# An antibody against a methyltransferase DNA-binding domain, variant by variant

Look first at a histidine on the target, at the end of a loop just before a helix begins. Its ring can stack against other rings and can give or accept a hydrogen bond. The target is a bacterial protein containing a methylated-DNA-[protein]-cysteine S-methyltransferase DNA-binding domain, and the binder is an antibody Fv.

Target sequence: MSKKQEVLEYLQTIPKGKVTTYKNIAKIFGIHPRAVAMYMKHNKFPDKYPCYKVVAHNGNLSGYNTEKGVSEKIERLRNDGIEVSDGKIDEKYII

Starting design: VH: QVQLVQSGAEVKKPGASVKVSCKASGYTFTDAYMNWVRQAPGQGLEWMGDIDTEDGDTQYDKKFQGRVTMTRDTSISTAYMELSRLRSDDTAVYYCARIPLKPGDNYATAVWGQGTTVTVSS VL: DIQMTQSPSFLSASVGDRVTITCRASQGIDDLLAWYQQKPEKAPKRLIYATSNLESGVPSRFSGSGSGTEFTLTISSLQPEDFATYYCQQGFSRTYTFGQGTKLEIK

Co-folded model of the target and the binder:
């Protein structure tokens, strides 16, 4: 199984109402945080692999790999019960 | 539009230090790593290291460990690379470059500064 | 460190030719391979990221393929503005590395 597939499947383990960070995933899988970002960017199945749950270490959202971009990421986070204010989420949601 | 603007050319003597600045505009400075890459005359690209501009965390290539320091000032959206104990073979063009980390940006392009020529000679 | 080896180091071709440049990694890097173009006295410009994804504004005659340890950049019909040096770069490990470069010249 490729490292990309391992990372994508890991996203399915993130509890409802929680998110993680590029740096945390990078630490878990022993790769560069930029490699994690590229795996999220090239996630062809965002409904199956919830890359919307991956944020910057400081809680910034920045972007999303769907056609609507960050606005869809915010929508999906809110549907998961996560508050988003000014493109940022509170650290209480970050695991 | 995203821009990285670097400080001007430097001429240094062996044993001195140089500090190159890289001012960012057109994006949220703390959302991306800043990379430093150099290129000696007639040679290829050489990655020196990067800095997470949000928290200041750095990673250096082994050959520069102990001589390079990468820092940033988030209040003015500026990254810095300082190389100490300069030698003649440190003569190169030094680039800063942003590598996007986040999926789904309208455009997450790698962007390079214009380069800073550092000449080290007796 | 992950070594990146390009071949050929030098390539002479005519406008209209199909050109292929190869990059080999010393260990698996998944699809985390980028291609850069550099013209004399200019900063590098990323053409392709994650093996096959074109940067915005890059002409469709550029394409990339490969996986694991072996990757290719293809220019389907060479244009005058494509004469440059090309670099591959791995983005998998904590330390980035570039290939040594391929200089592409007009015949």
């Amino acid at each position: 199984m490729s490292k990309k597939q391992e990372v994508l499947e890991y996203l399915q383990t993130i509890p409802k109402g929680k998110v993680t960070t590029y740096k945390n995933i990078a630490k878990i899988f022993g790769i560069h945080p930029r490699a994690v970002a590229m795996y999220m960017k090239h996630n062809k199945f965002p409904d199956k692999y919830p890359c919307y749950k991956v944020v910057a270490h400081n809680g910034n959202l920045s972007g999303y790999n769907t056609e609507k971009g960050v606005s869809e990421k915010i929508e999906r986070l809110r549907n998961d019960g996560i508050e988003v204010s000014d493109g940022k989420i509170d650290e209480k949601y970050i695991i | 539009q995203v821009q990285l603007v670097q400080s001007g050319a430097e001429v240094k003597k062996p044993g001195a230090s140089v500090k190159v600045s890289c001012k960012a505009s057109g994006y949220t400075f703390t959302d991306a790593y800043m990379n430093w890459v150099r290129q000696a005359p007639g040679q290829g690209l050489e990655w020196m290291g990067d800095i997470d501009t949000e928290d200041g965390d750095t990673q250096y290539d082994k050959k520069f460990q102990g001589r390079v320091t990468m820092t940033r000032d988030t209040s003015i959206s500026t990254a810095y690379m300082e190389l100490s104990r300069l030698r003649s073979d440190d003569t190169a063009v030094y680039y800063c470059a942003r590598i996007p980390l986040k999926p789904g940006d309208n455009y997450a392009t790698a962007v390079w500064g214009q380069g800073t020529t550092v000449t080290v000679s007796s | 460190d992950i070594q990146m080896t390009q071949s050929p180091s030098f390539l002479s071709a005519s406008v209209g030719d199909r050109v292929t440049i190869t990059c080999r990694a010393s260990q698996g890097i998944d699809d985390l391979l980028a291609w850069y173009q550099q013209k004399p006295e200019k900063a590098p410009k990323r053409l392709i990221y994650a093996t096959s994804n074109l940067e915005s504004g890059v002409p469709s005659r550029f394409s990339g393929s490969g996986s694991g340890t072996e990757f290719t950049l293809t220019i389907s019909s060479l244009q005058p503005e494509d004469f440059a040096t090309y670099y591959c770069q791995q983005g998998f490990s904590r330390t980035y590395t570039f290939g040594q470069g391929t200089k592409l010249e007009i015949k």

Every structure and binding effect here comes from computation, not measurement. Binder residues carry H: for the heavy chain or L: for the light chain, and target residues have no prefix. Numbering is sequential along each chain.

Our histidine is H32. At the start, H:Y33, H:D50, L:F92 and L:R94 surround it. Nearby, acidic residues of CDR-H2 meet K23, while CDR-H3 and CDR-L1 lie against the helix running from P33 to H42.

## 1. L:A50H

L:A50H is a far poorer predicted binder than the start. This CDR-L2 alanine only grazes H42, and with histidine in its place the complex cannot be modelled reliably. There may be too little room for a ring.

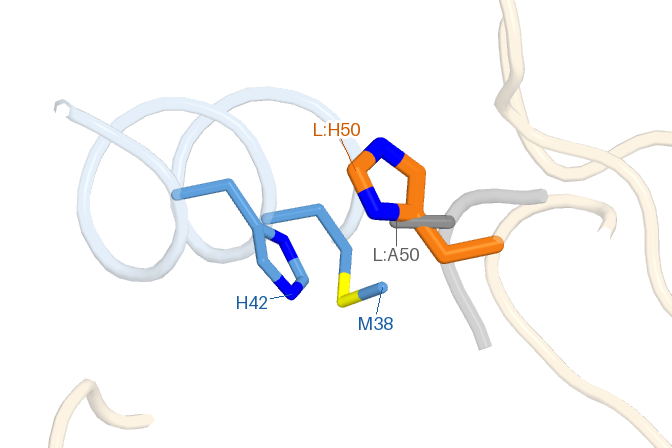
L:A50H near M38 and H42, with the old side chain gray, the new one orange and target residues blue. Here and below, any dashes link polar atoms that lie close in one sampled model; some don't hold up in repeat predictions, and the text doesn't count them.

## 2. H:G104S/L:D31M

The pair H:G104S/L:D31M is predicted to be deleterious. H:G104 in CDR-H3 brushes G63 and Y64, while L:D31 in CDR-L1 has no lasting contact. The variant's placement is uncertain, and such light contacts don't tell us which mutation matters.

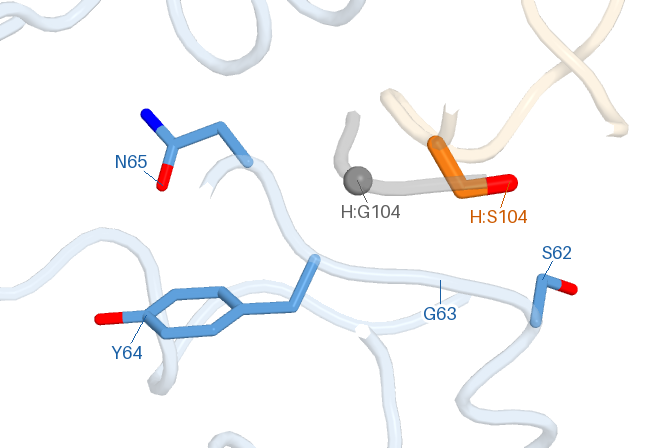
H:G104S laid onto the earlier pose, beside S62, G63, Y64 and N65.

## 3. L:D30E/L:R94I

With L:D30E/L:R94I we get a poorer predicted binder. L:D30 hydrogen-bonds to Y39 and the backbone of K4, and L:R94 in CDR-L3 rests on H32. The variant settles into no dependable arrangement. Glutamate keeps the charge but may be too long for those bonds, although the isoleucine could equally be responsible.

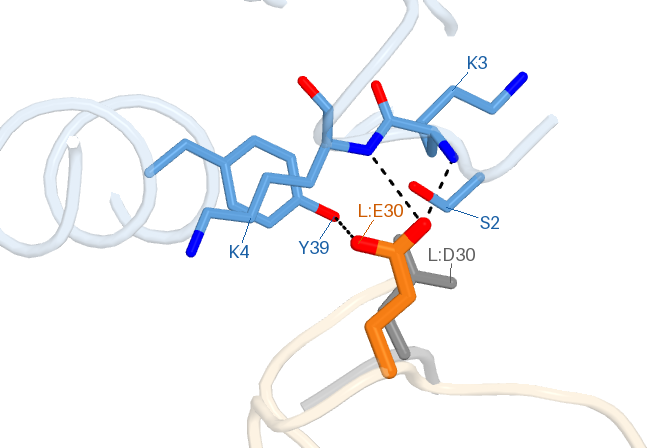
L:D30E with S2, K3, K4 and Y39.

## 4. H:D50S

On its own, H:D50S is predicted to be deleterious. This CDR-H2 aspartate hydrogen-bonds to H32, and without it no convincing binding mode emerges. Serine, shorter and uncharged, is probably a poor substitute for a carboxylate facing the histidine.

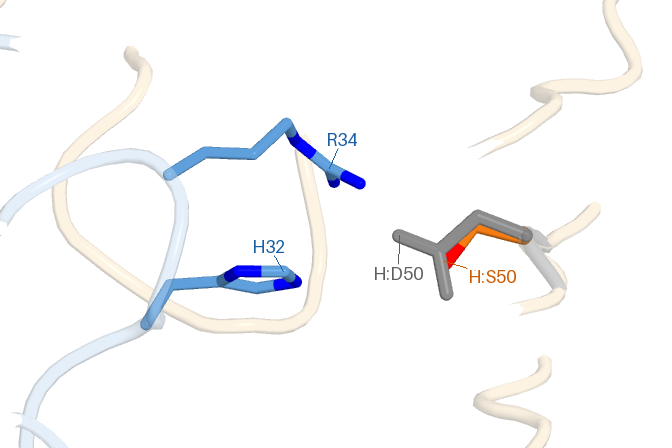
H:D50S laid onto the earlier pose, beside H32 and R34.

## 5. H:K102F/H:G104F

H:K102F/H:G104F is a better predicted binder and replaces the start as the running best. In CDR-H3, H:102 trades its contact with S62 for one with A37. H:F104 lies against K41, G63 and Y64, where glycine offered almost nothing. Extra buried surface is a plausible reason, but we can't credit either ring separately.

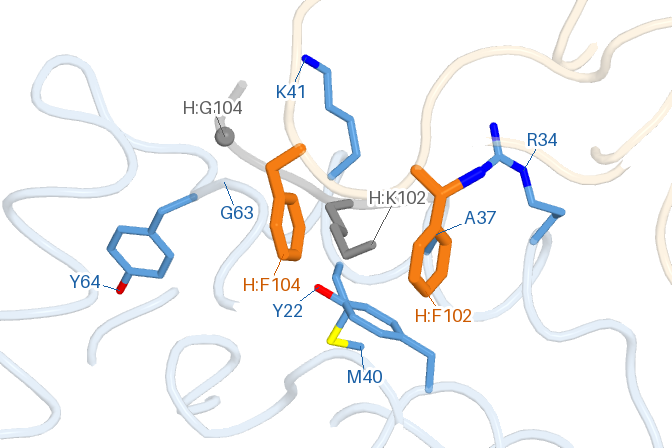
H:K102F/H:G104F among Y22, R34, A37, M40, K41, G63 and Y64.

## 6. L:R94P

L:R94P is predicted to be beneficial, and we carry it forward. The arginine leans on H32 and hydrogen-bonds to it, whereas proline sits against G30 and I31. So a hydrogen bond can be worth giving up. Proline may stiffen CDR-L3, and it removes a positive charge near a basic surface.

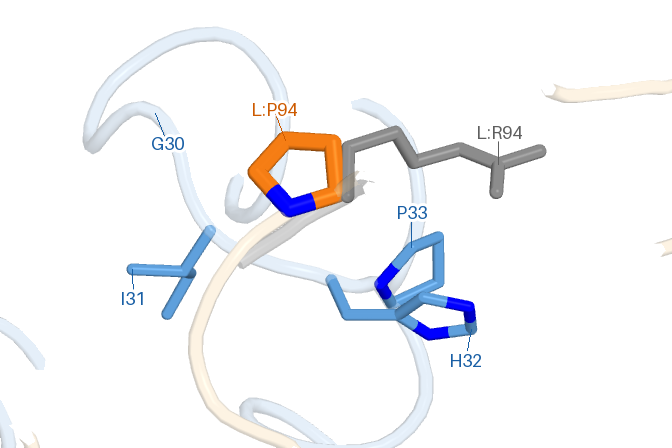
L:R94P beside G30, I31, H32 and P33.

## 7. H:F104L/L:F92W

H:F104L/L:F92W gives a much poorer predicted binder. In the current running best, H:F104 has no persistent contact, while leucine reaches K41. L:W92 keeps the phenylalanine's packing against K3 and I31 and its backbone bond with H32, and adds a hydrogen bond to Y39. These apparent gains leave the result unexplained.

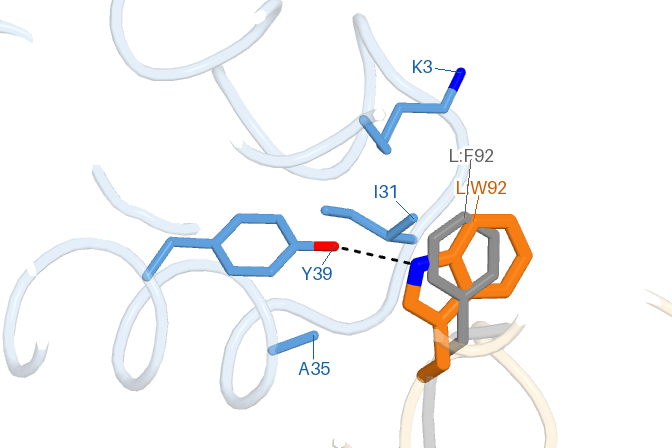
L:F92W with K3, I31, A35 and Y39.

## 8. H:D105Y

H:D105Y is predicted to be deleterious. The CDR-H3 aspartate holds no regular contact, and tyrosine merely skims R34 and S62. Perhaps the acid helps at a distance, or supports the shape of its own loop.

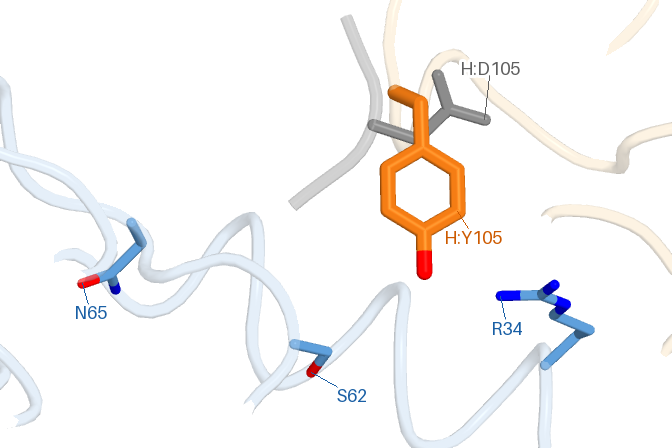
H:D105Y near R34, S62 and N65.

## 9. H:D105E/L:L32T

Together, H:D105E/L:L32T are predicted to be strongly deleterious. Neither acid at H:105 engages the target consistently. In CDR-L1, however, L:L32 nestles against A35, M38 and Y39, whereas threonine scarcely reaches A35. H:E54 picks up contact with N58, but losing that hydrophobic cover probably costs more, though neither mutation is tested alone.

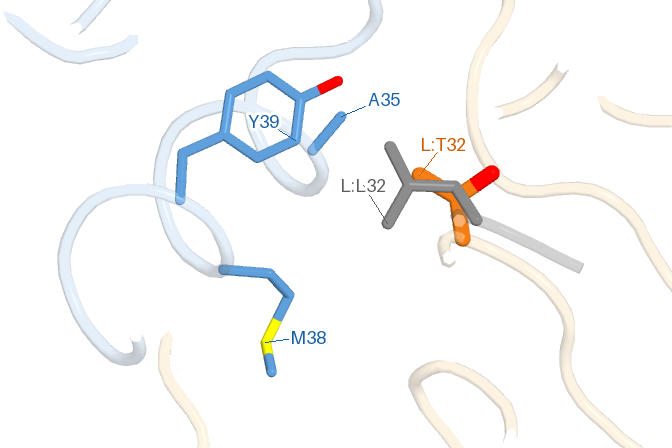
L:L32T facing A35, M38 and Y39.

## 10. H:D50H/L:S93T

H:D50H/L:S93T is a far poorer predicted binder than the running best. H:H50 touches H32 without the aspartate's hydrogen bond, and H:Y33 loses contact with R34. In CDR-L3, L:93 stays marginal as either serine or threonine. Given variant 4, the missing carboxylate is the likelier cause.

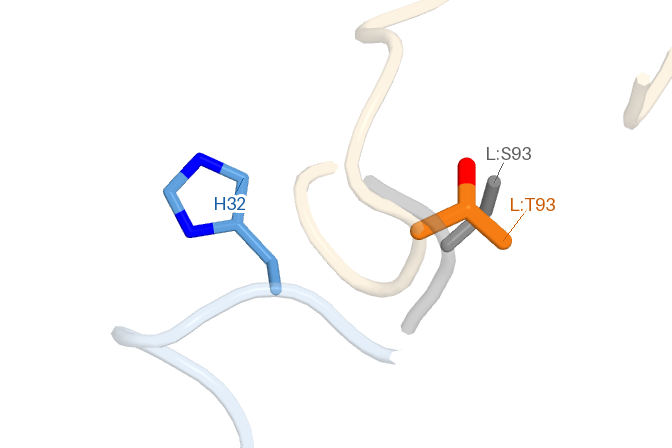
L:S93T beside H32.

## 11. H:Y33I

H:Y33I is predicted to be highly deleterious. The CDR-H1 tyrosine presses against H32 and R34, while isoleucine only brushes H32. Elsewhere, H:E54 loses a hydrogen bond to N58, and CDR-H3 gains contacts with R34 and Y22. Those gains seem unable to replace a broad, flat ring beside the histidine.

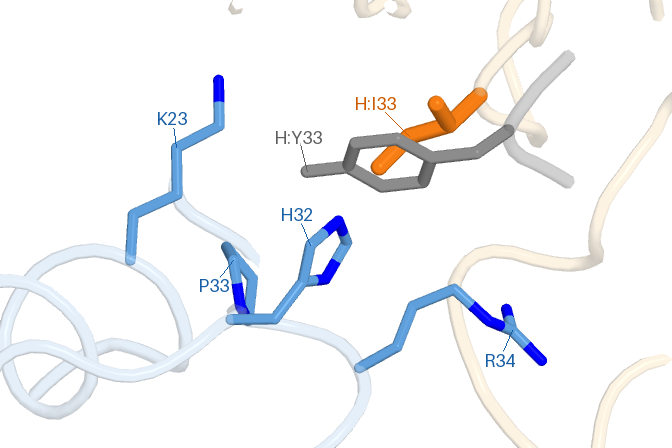
H:Y33I with K23, H32, P33 and R34.

## 12. H:F102E

H:F102E is predicted to be roughly neutral, so phenylalanine stays. Here the ring makes only glancing contact with R34, A37 and K41. Glutamate forms a salt bridge with K41, hydrogen-bonds to H42, and lies against M38 and H42. The cost of drawing a charge out of water may cancel what those interactions offer.

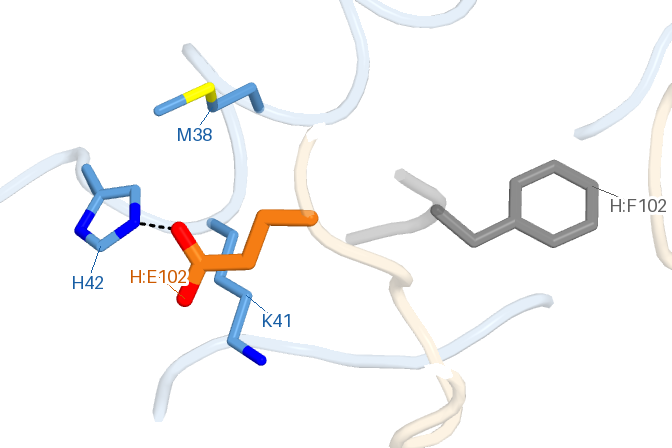
H:F102E with M38, K41 and H42, the old binder laid onto the new pose.

## 13. H:D50Y/H:F102D

Combining H:D50Y/H:F102D yields a poorer predicted binder. Tyrosine meets H32 without the hydrogen bond, H:D102 rests on S62, and the antibody shifts. H:Y33 moves from R34 to P33 and H:E54 loses its bond to N58, while H:P100 and H:P103 gain contacts with R34 and M38, respectively. Losing H:D50 is again a reasonable suspect, but the effects are entangled.

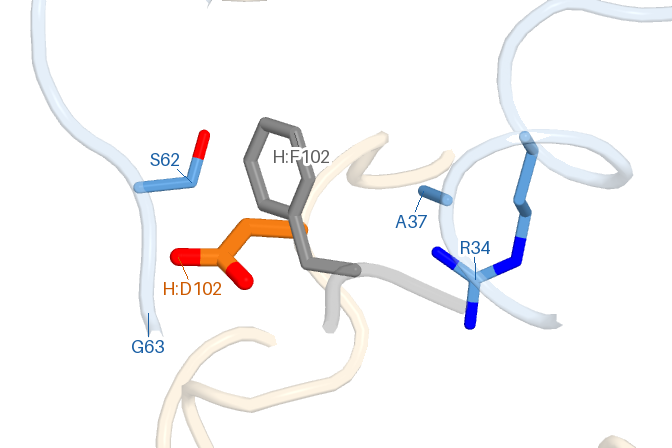
H:F102D near R34, A37, S62 and G63.

## 14. H:P103W/L:F92W

H:P103W/L:F92W is predicted to be severely deleterious. H:P103 has no stable contact in the running best, whereas tryptophan reaches A37, M40, K41 and Y64. L:W92 behaves as in variant 7, and H:D55 gains contact with H57. The contacts don't account for the loss. L:F92W is common to both variants, which casts suspicion on it without isolating it.

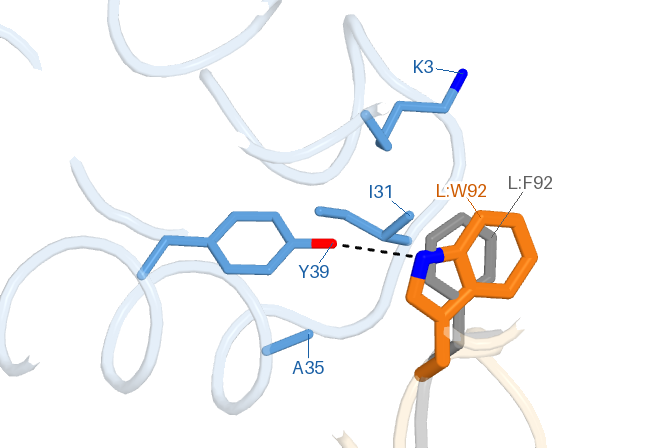
L:F92W in this variant, with K3, I31, A35 and Y39.

## 15. H:L101K

H:L101K makes a better predicted binder and joins the running best. Leucine lies against R34, while lysine only skims R34 and A37. Around it, though, H:I99 now meets R34, the backbone of H:P100 hydrogen-bonds to R34, and H:E54 rests on N58. The benefit may be indirect, with CDR-H3 settling more closely around the arginine.

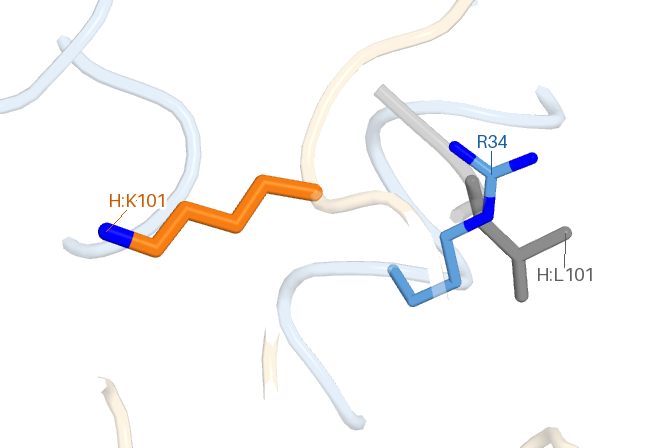
H:L101K beside R34, the old binder laid onto the new pose.

## 16. H:Y33P/H:D55Y

H:Y33P/H:D55Y is a much poorer predicted binder. It removes both the ring that covers H32 and P33 and a CDR-H2 salt bridge to K23, and no trustworthy model of the complex results. Either loss could matter, and proline might also distort CDR-H1.

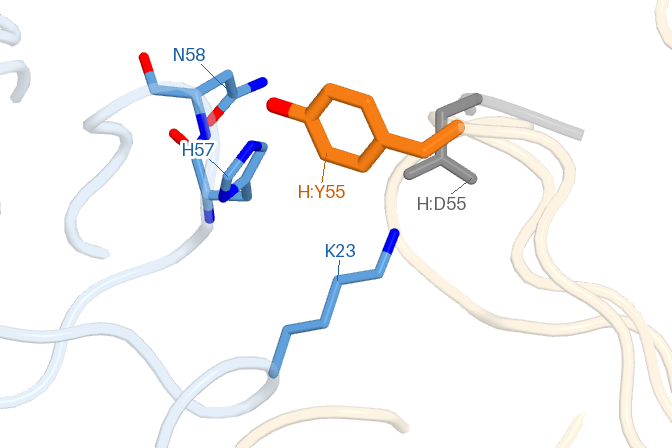
H:D55Y near K23, H57 and N58.

## What this target wants

The best design carries H:L101K/H:K102F/H:G104F/L:R94P. It is a far better predicted binder than the start, and its interface is modelled with confidence.

Final design: VH: QVQLVQSGAEVKKPGASVKVSCKASGYTFTDAYMNWVRQAPGQGLEWMGDIDTEDGDTQYDKKFQGRVTMTRDTSISTAYMELSRLRSDDTAVYYCARIPKFPFDNYATAVWGQGTTVTVSS VL: DIQMTQSPSFLSASVGDRVTITCRASQGIDDLLAWYQQKPEKAPKRLIYATSNLESGVPSRFSGSGSGTEFTLTISSLQPEDFATYYCQQGFSPTYTFGQGTKLEIK

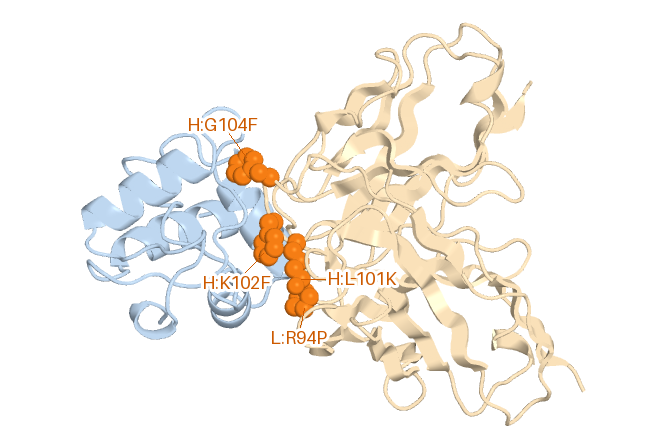
The final complex, target pale blue and binder pale orange, with side chains that differ from the start as orange spheres.

Come back to H32. The predictions favor an aspartate at H:50 to hydrogen-bond with it and an aromatic ring at H:33 to lie against it, with L:Y96 alongside. Along the same target loop, they favor proline at L:94 against G30 and I31, and keeping phenylalanine at L:92.

On the helix, they favor a hydrophobic side chain such as leucine at L:32, with L:Y49 also covering M38. In CDR-H3, lysine is preferred to leucine at H:101, while neighboring backbone groups hydrogen-bond to R34. The phenylalanines at H:102 and H:104 are favored as a pair, ending up near Y22 and Y64, although H:102 also tolerates glutamate. Acids complete the modelled interface: H:D52, H:D55 and H:D57 surround K23, H:E54 bonds to N58, and L:D30 links K4 and Y39.

The predictions argue against replacing H:D50 or H:Y33, and against histidine at L:50 or tyrosine at H:105. Less certainly, they disfavor threonine at L:32 and tryptophan at L:92. Avoid choosing a side chain simply because it adds contacts, since several variants that do so are poorer predicted binders.